User: The target is a DUF4160 domain-containing protein from Bacteriovoracaceae.

Target sequence: MPKLYEYKGLVIFFYSNEHEPIHVHAQYGDTEGKIEIVLLMGQIVGLKYERVTGRKSLNRSKRLQFEKLVKVLADEIVQSWINYFVLHKKIITKKIDLKL

Starting antibody Fv, numbered sequentially along each chain: VH: EVQLQESGPSLVKPSQTLSLTCSVTGDSSTINFWSWIRKFPGNKLEYMGYISNGGKTNYHPSLKSRISITRDTSKNQHYLQLSSVTTEDTATYYCANLTTFYWGEGTLVTVSA VL: DIVLTQSPATLSVTPGDSVSLSCRASQSVSFQLHWYQQKSHESPRLLIKYIIFRDSGIPSRFSGSGSGTDFTLSINSVETEDFGMYFCQQEWGSPVTFGGGTKLEIK

All complexes here are modelled, so structures and binding outcomes are predictions, not measurements.

Characterise the binding outcome of light-chain tyrosine in place of Glu91 and glutamine in place of Ser94.

Model: Glu91 forms backbone hydrogen bonds with target Met41 and Gly42, while Ser94 rests against Met41. Predicted binding is greatly impaired. No reliable docking emerges; the larger side chains may crowd this target loop, though either could be responsible.

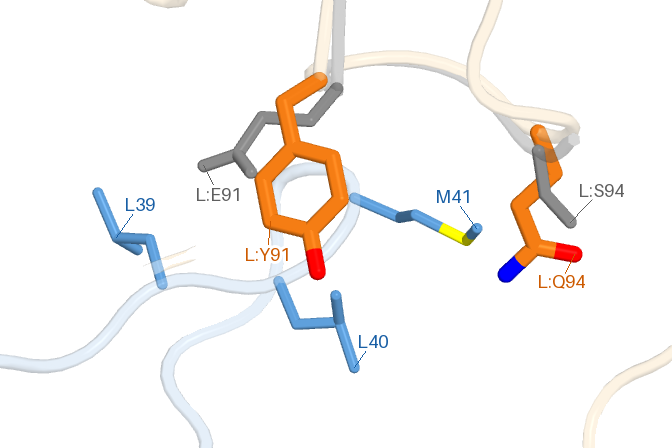
Light-chain tyrosine in place of Glu91 and glutamine in place of Ser94 near target Leu39, Leu40 and Met41, with old side chains gray, new ones orange and target residues blue. Each close-up shows one of several predicted models, with close polar atoms joined by dashes; a bond that most other predictions lack is treated as absent in the text.

User: Would ordering heavy-chain isoleucine in place of Leu98 and glycine in place of Thr99, plus light-chain leucine in place of Phe53, give me a better binder?

Model: Leu98 touches target Leu40, Thr99 touches Val38 and Leu40, and Phe53 lies against His19, Pro21, Trp81 and Phe85. No, a far worse binder is predicted. The model cannot place it confidently, perhaps because both chains give up packing surface.

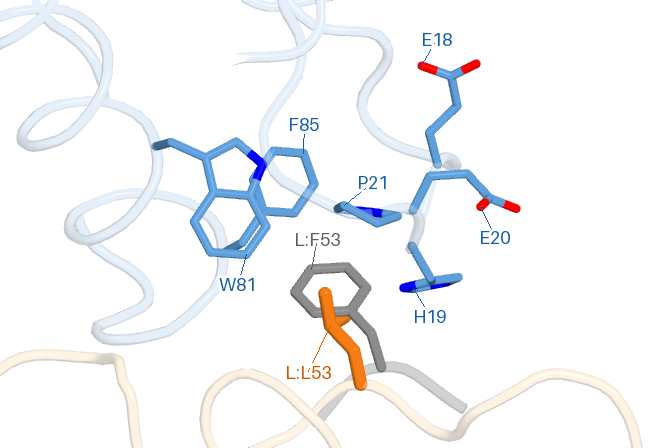
Light-chain leucine in place of Phe53, near target His19, Pro21, Trp81 and Phe85.

User: Do light-chain valine in place of Glu91 and arginine in place of Trp92 reduce affinity?

Model: Alongside Glu91's backbone bonds, Trp92 covers target Gly42 and bonds to it backbone to backbone. No, predicted affinity stays about the same. Val91 keeps the Met41 bond and Arg92 the Gly42 contacts, although some packing elsewhere disappears. Backbone pairing probably explains the tolerance for such different side chains.

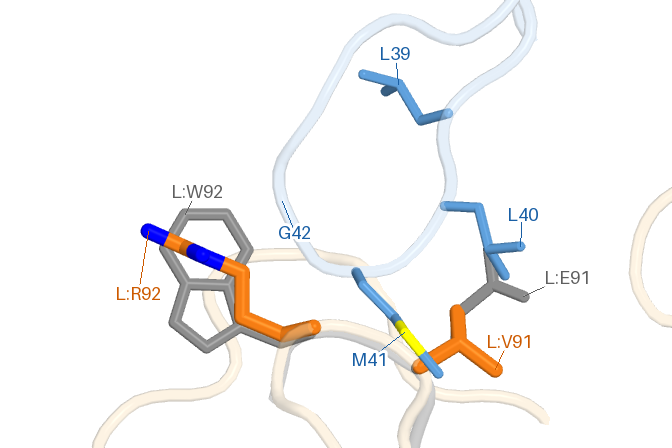
Light-chain valine in place of Glu91 and arginine in place of Trp92, near target Met41 and Gly42.

User: Does light-chain glutamate in place of Gln32 help or hurt?

Model: Gln32 sits against target Leu39. The replacement hurts predicted binding. Glutamate only grazes Leu39 through Gly42, and its charge probably suits these greasy side chains and backbone carbonyls less than a neutral amide does.

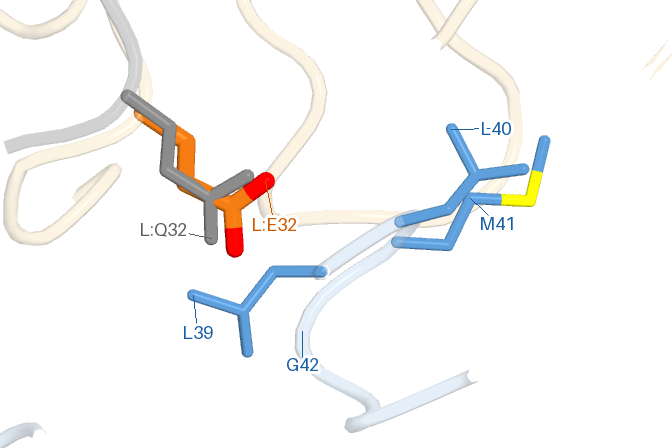
Light-chain glutamate in place of Gln32, beside target Leu39 through Gly42.

User: How do heavy-chain aspartate in place of Ser29 and tryptophan in place of Asn58 affect recognition?

Model: Ser29 brushes target Lys48, and Asn58 contacts Met41. Predicted recognition suffers. Asp29 gains a salt bridge to Lys48 and Trp58 still meets Met41, but light-chain Ser94 loses that methionine. Crowding by tryptophan may outweigh the salt bridge, though their effects are not separated.

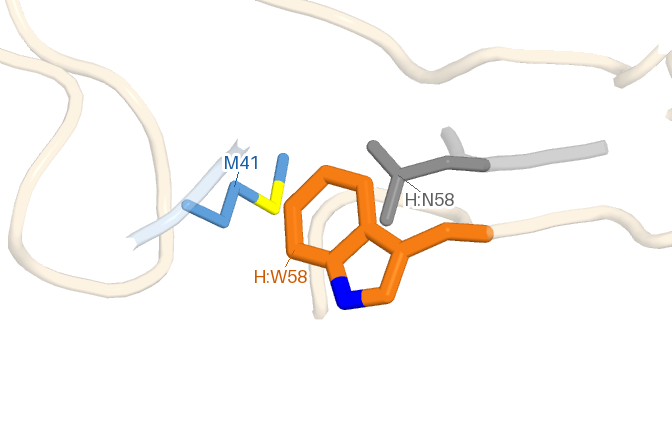
Heavy-chain tryptophan in place of Asn58, beside target Met41.

User: Characterise the outcome of light-chain methionine in place of Phe31.

Model: Phe31 fills a hydrophobic patch of target Ile22, Leu39, Val78, Trp81 and Ile82. Modelled binding is impaired. Methionine misses Leu39 and Val78, and despite a new bond from light-chain Glu91 to the Met41 backbone, light-chain Tyr50 and Ser94 lose packing. A flexible side chain may hold this region less firmly.

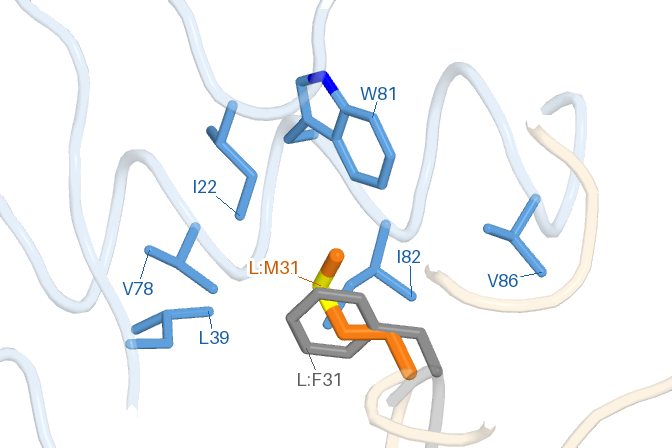
Light-chain methionine in place of Phe31, near target Ile22, Leu39, Trp81 and Ile82.

User: Would light-chain proline in place of Phe31 give me a better binder?

Model: This removes the same ring from the patch around target Trp81. Yes, a better binder is predicted, and it becomes the incumbent. Proline touches only Trp81 and Ile82, but light-chain Gln32 now hydrogen-bonds to the Leu39 backbone, Tyr50 reaches Ile22 and Glu91 reaches Leu40. Glu91's Gly42 bond and heavy-chain Thr99's Leu40 contact are lost. Unlike methionine, compact, rigid proline may shape the loop so its neighbours fit better.

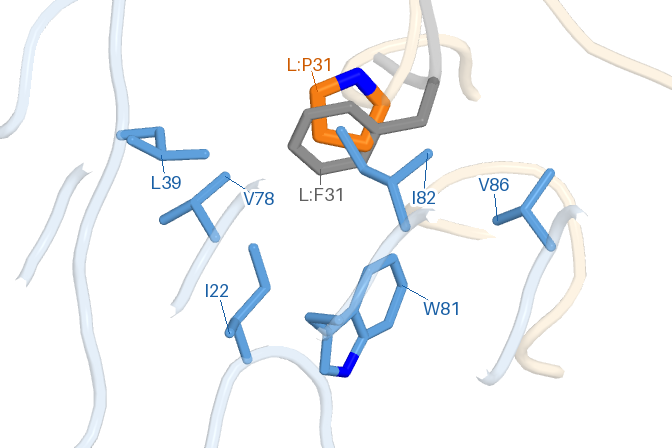
Light-chain proline in place of Phe31, near target Leu39, Trp81 and Ile82.

User: Does light-chain valine in place of Gln32 reduce affinity?

Model: In the incumbent, Gln32 both touches target Leu39 and bonds to its backbone. Yes, predicted affinity falls sharply, and no dependable complex forms. Valine, like glutamate, lacks a side-chain hydrogen-bond donor, suggesting that glutamine's amide matters.

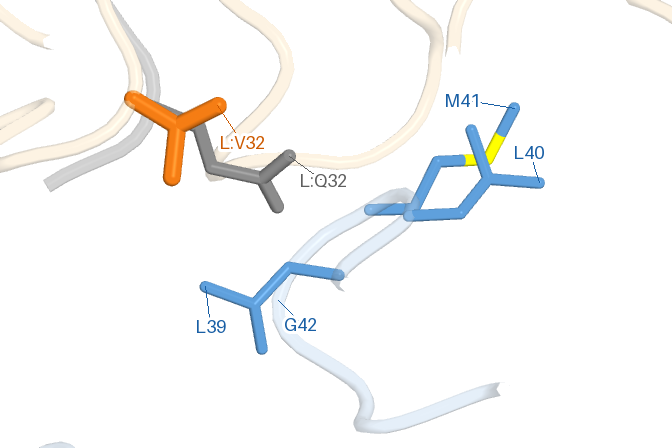
Light-chain valine in place of Gln32, beside target Leu39 through Gly42.

User: Do light-chain leucine in place of Ile52 and methionine in place of Glu91 help or hurt?

Model: Ile52 contacts target Phe85; Glu91 touches Leu40 and pairs with the Met41 backbone. Together they help predicted binding, making a new incumbent. Leu52 merely skims Phe85 and Val86, while Met91 keeps glutamate's contacts. Removing a charge beside Leu40 is a plausible reason, but neither replacement appears alone.

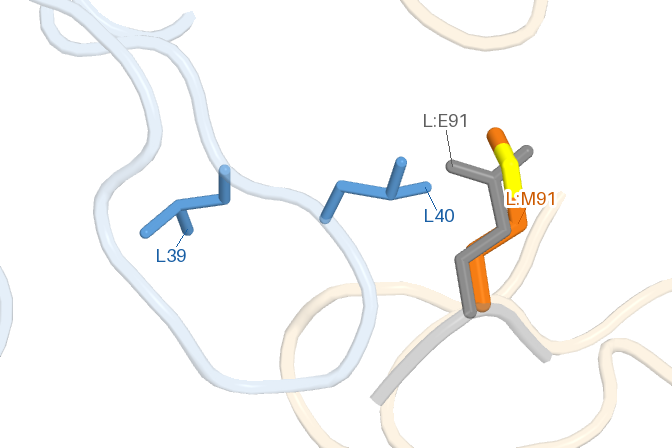
Light-chain methionine in place of Glu91, near target Leu39 and Leu40.

User: Help me understand the effect on recognition of heavy-chain tyrosine in place of Phe33, with light-chain asparagine in place of Ser30 and phenylalanine in place of Trp92.

Model: Phe33 lies on target Leu40 and Val45, Ser30 has no lasting contact, and Trp92 covers and bonds to Gly42. Predicted recognition improves, so this becomes the incumbent. Both new rings preserve the old contacts, Asn30 grazes Ile82, Val86 and Leu87, and light-chain Gln32 gains a bond to the Gly42 backbone. The loops may seat better, but credit cannot be assigned.

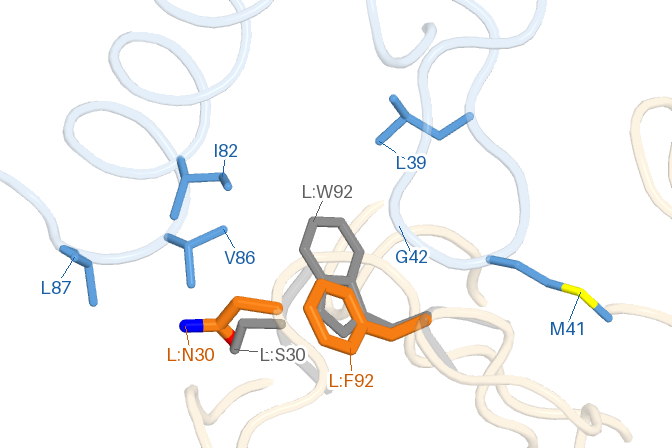
Light-chain phenylalanine in place of Trp92 and asparagine in place of Ser30, near target Gly42, Ile82, Val86 and Leu87.

User: Characterise the outcome of light-chain serine in place of Asn30, phenylalanine in place of Pro31 and tryptophan in place of Phe92.

Model: Asn30 skims the target helix, Pro31 now touches Leu39, Trp81 and Ile82, and Phe92 covers Gly42. Computed binding is greatly impaired. Ser30 grazes Ile82, Trp92 keeps the Gly42 contacts and Phe31 refills its patch, but light-chain Gln32 loses its hold on Leu39 and Tyr50 loses Ile22. This largely mirrors proline's gains, suggesting those neighbouring contacts outweigh a filled patch.

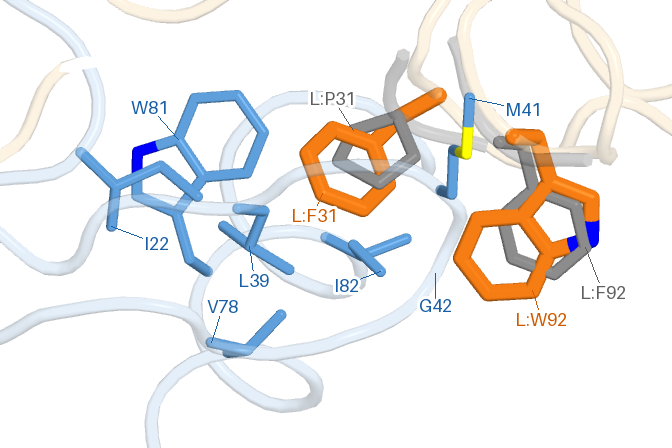
Light-chain phenylalanine in place of Pro31 and tryptophan in place of Phe92, near target Ile22, Leu39, Gly42 and Trp81.

User: Would heavy-chain phenylalanine in place of Tyr50 give me a better binder?

Model: Tyr50 presses against target Leu40 and Met41. No, an equivalent binder is expected. Phenylalanine keeps the same contacts, so the hydroxyl seems dispensable.

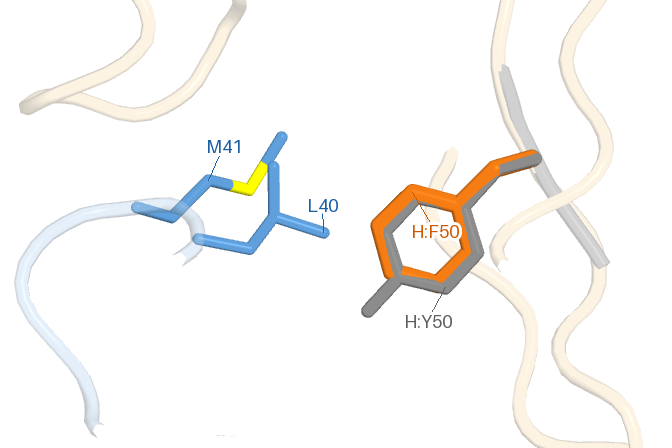
Heavy-chain phenylalanine in place of Tyr50, beside target Leu40 and Met41.

User: Does light-chain isoleucine in place of Phe92 reduce affinity?

Model: Phe92 rests on target Gly42 and pairs with its backbone. No, modelled affinity is essentially unchanged. Isoleucine keeps the bond without the packing; light-chain Gln32 loses its Gly42 bond, while Tyr50 gains Trp81. A ring appears optional here.

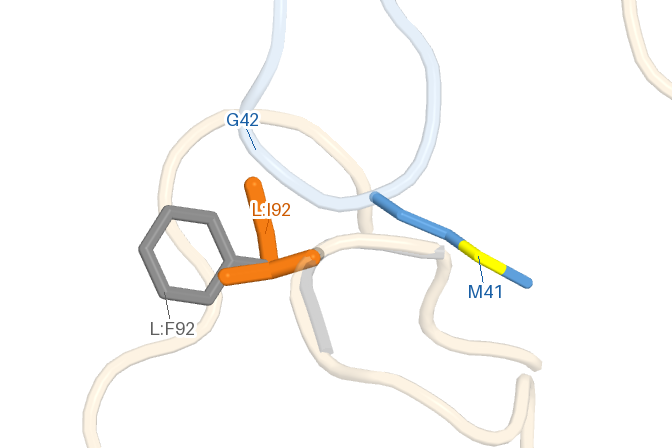
Light-chain isoleucine in place of Phe92, near target Met41 and Gly42.

User: Does light-chain proline in place of Phe92 help or hurt?

Model: The same contacts with target Gly42 are at stake. It hurts predicted binding. The contacts shift as with isoleucine, but light-chain Met91 also loses Leu40. Proline's constrained backbone may pull that neighbour out of position.

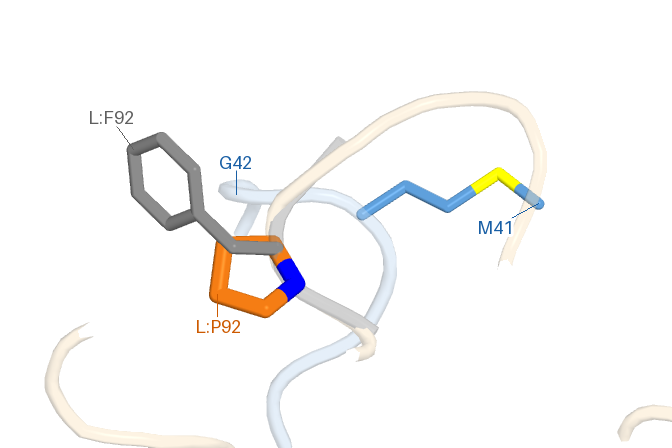
Light-chain proline in place of Phe92, near target Met41 and Gly42.

User: What happens to recognition with heavy-chain leucine in place of Ile31 and isoleucine in place of Thr99, plus light-chain methionine in place of Asn30?

Model: Ile31 contacts target Val38, Gly46 and Lys48, Thr99 touches Val38, and Asn30 brushes the helix around Ile82. Predicted recognition looks essentially the same. Leu31 disengages and heavy-chain Leu98 loses Leu40, while Ile99 keeps Val38, Met30 packs against Ile82 and heavy-chain Thr30 gains a backbone bond to Lys48. Gains and losses may cancel.

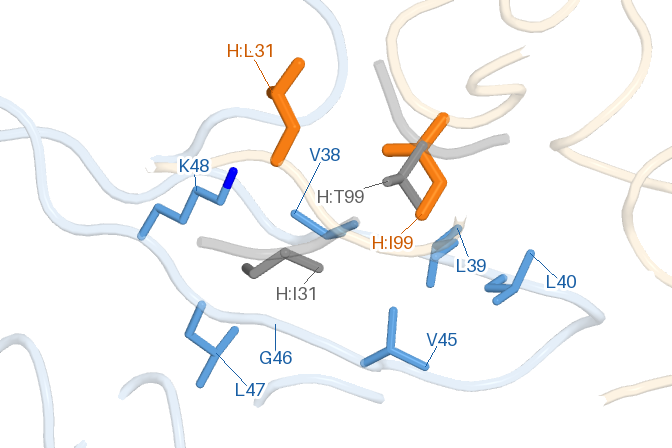
Heavy-chain isoleucine in place of Thr99 and leucine in place of Ile31, near target Val38, Gly46 and Lys48.

User: Characterise the outcome of heavy-chain threonine in place of Asn58, with light-chain tryptophan in place of Tyr50 and phenylalanine in place of Leu52.

Model: Asn58 touches target Met41, Tyr50 meets Pro21 and Ile22, and Leu52 skims Phe85 and Val86. Predicted binding is greatly impaired. Thr58 loses Met41, yet light-chain Val96 regains it, Trp50 adds Leu39 and Trp81, and Phe52 settles on Val86. These contacts do not readily explain so large a decline.

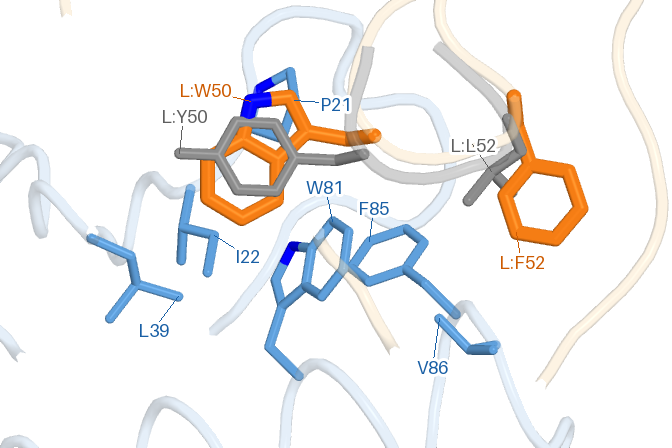
Light-chain tryptophan in place of Tyr50 and phenylalanine in place of Leu52, near target Pro21, Ile22, Trp81 and Val86.

User: Which design is best overall, and what does this target want?

Model: The incumbent, with heavy-chain Tyr33 and light-chain Asn30, Pro31, Leu52, Met91 and Phe92, is predicted to bind far better than the start, with a confidently modelled interface.

Its sequence: VH: EVQLQESGPSLVKPSQTLSLTCSVTGDSSTINYWSWIRKFPGNKLEYMGYISNGGKTNYHPSLKSRISITRDTSKNQHYLQLSSVTTEDTATYYCANLTTFYWGEGTLVTVSA VL: DIVLTQSPATLSVTPGDSVSLSCRASQSVNPQLHWYQQKSHESPRLLIKYILFRDSGIPSRFSGSGSGTDFTLSINSVETEDFGMYFCQQMFGSPVTFGGGTKLEIK

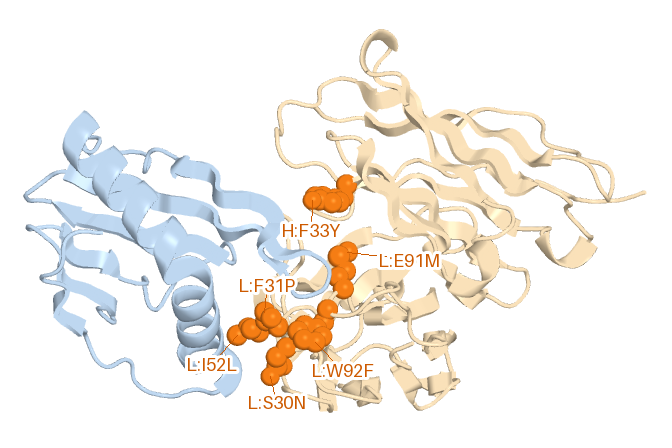
The whole final complex, with target pale blue, binder pale orange and side chains that differ from the start as orange spheres.

The predictions favor hydrophobic packing around target Leu40 and Met41, plus hydrogen bonds to the backbone from Leu39 to Gly42. On the light chain, that means compact, rigid Pro31 and the neutral amide of Gln32. Met91 fits beside Leu40, while position 92 keeps its backbone bond with varied side chains. On the heavy chain, tyrosine or phenylalanine serves at 33 and 50, supported by Asn58 against Met41, Leu98 against Leu40, and Ile31 and Thr99 against Val38.

Around target Pro21 and Trp81, the favored design retains light-chain aromatics Tyr50 and Phe53, with Lys49 forming a salt bridge to target Glu20 and Ile51 touching Val86.

The predictions argue against light-chain methionine or phenylalanine at 31, glutamate or valine at 32, and proline at 92. Larger aromatics at light-chain 50, 52 and 91 or heavy-chain 58 also warrant caution, though they appear only in combinations. Extra contacts alone do not ensure better predicted binding.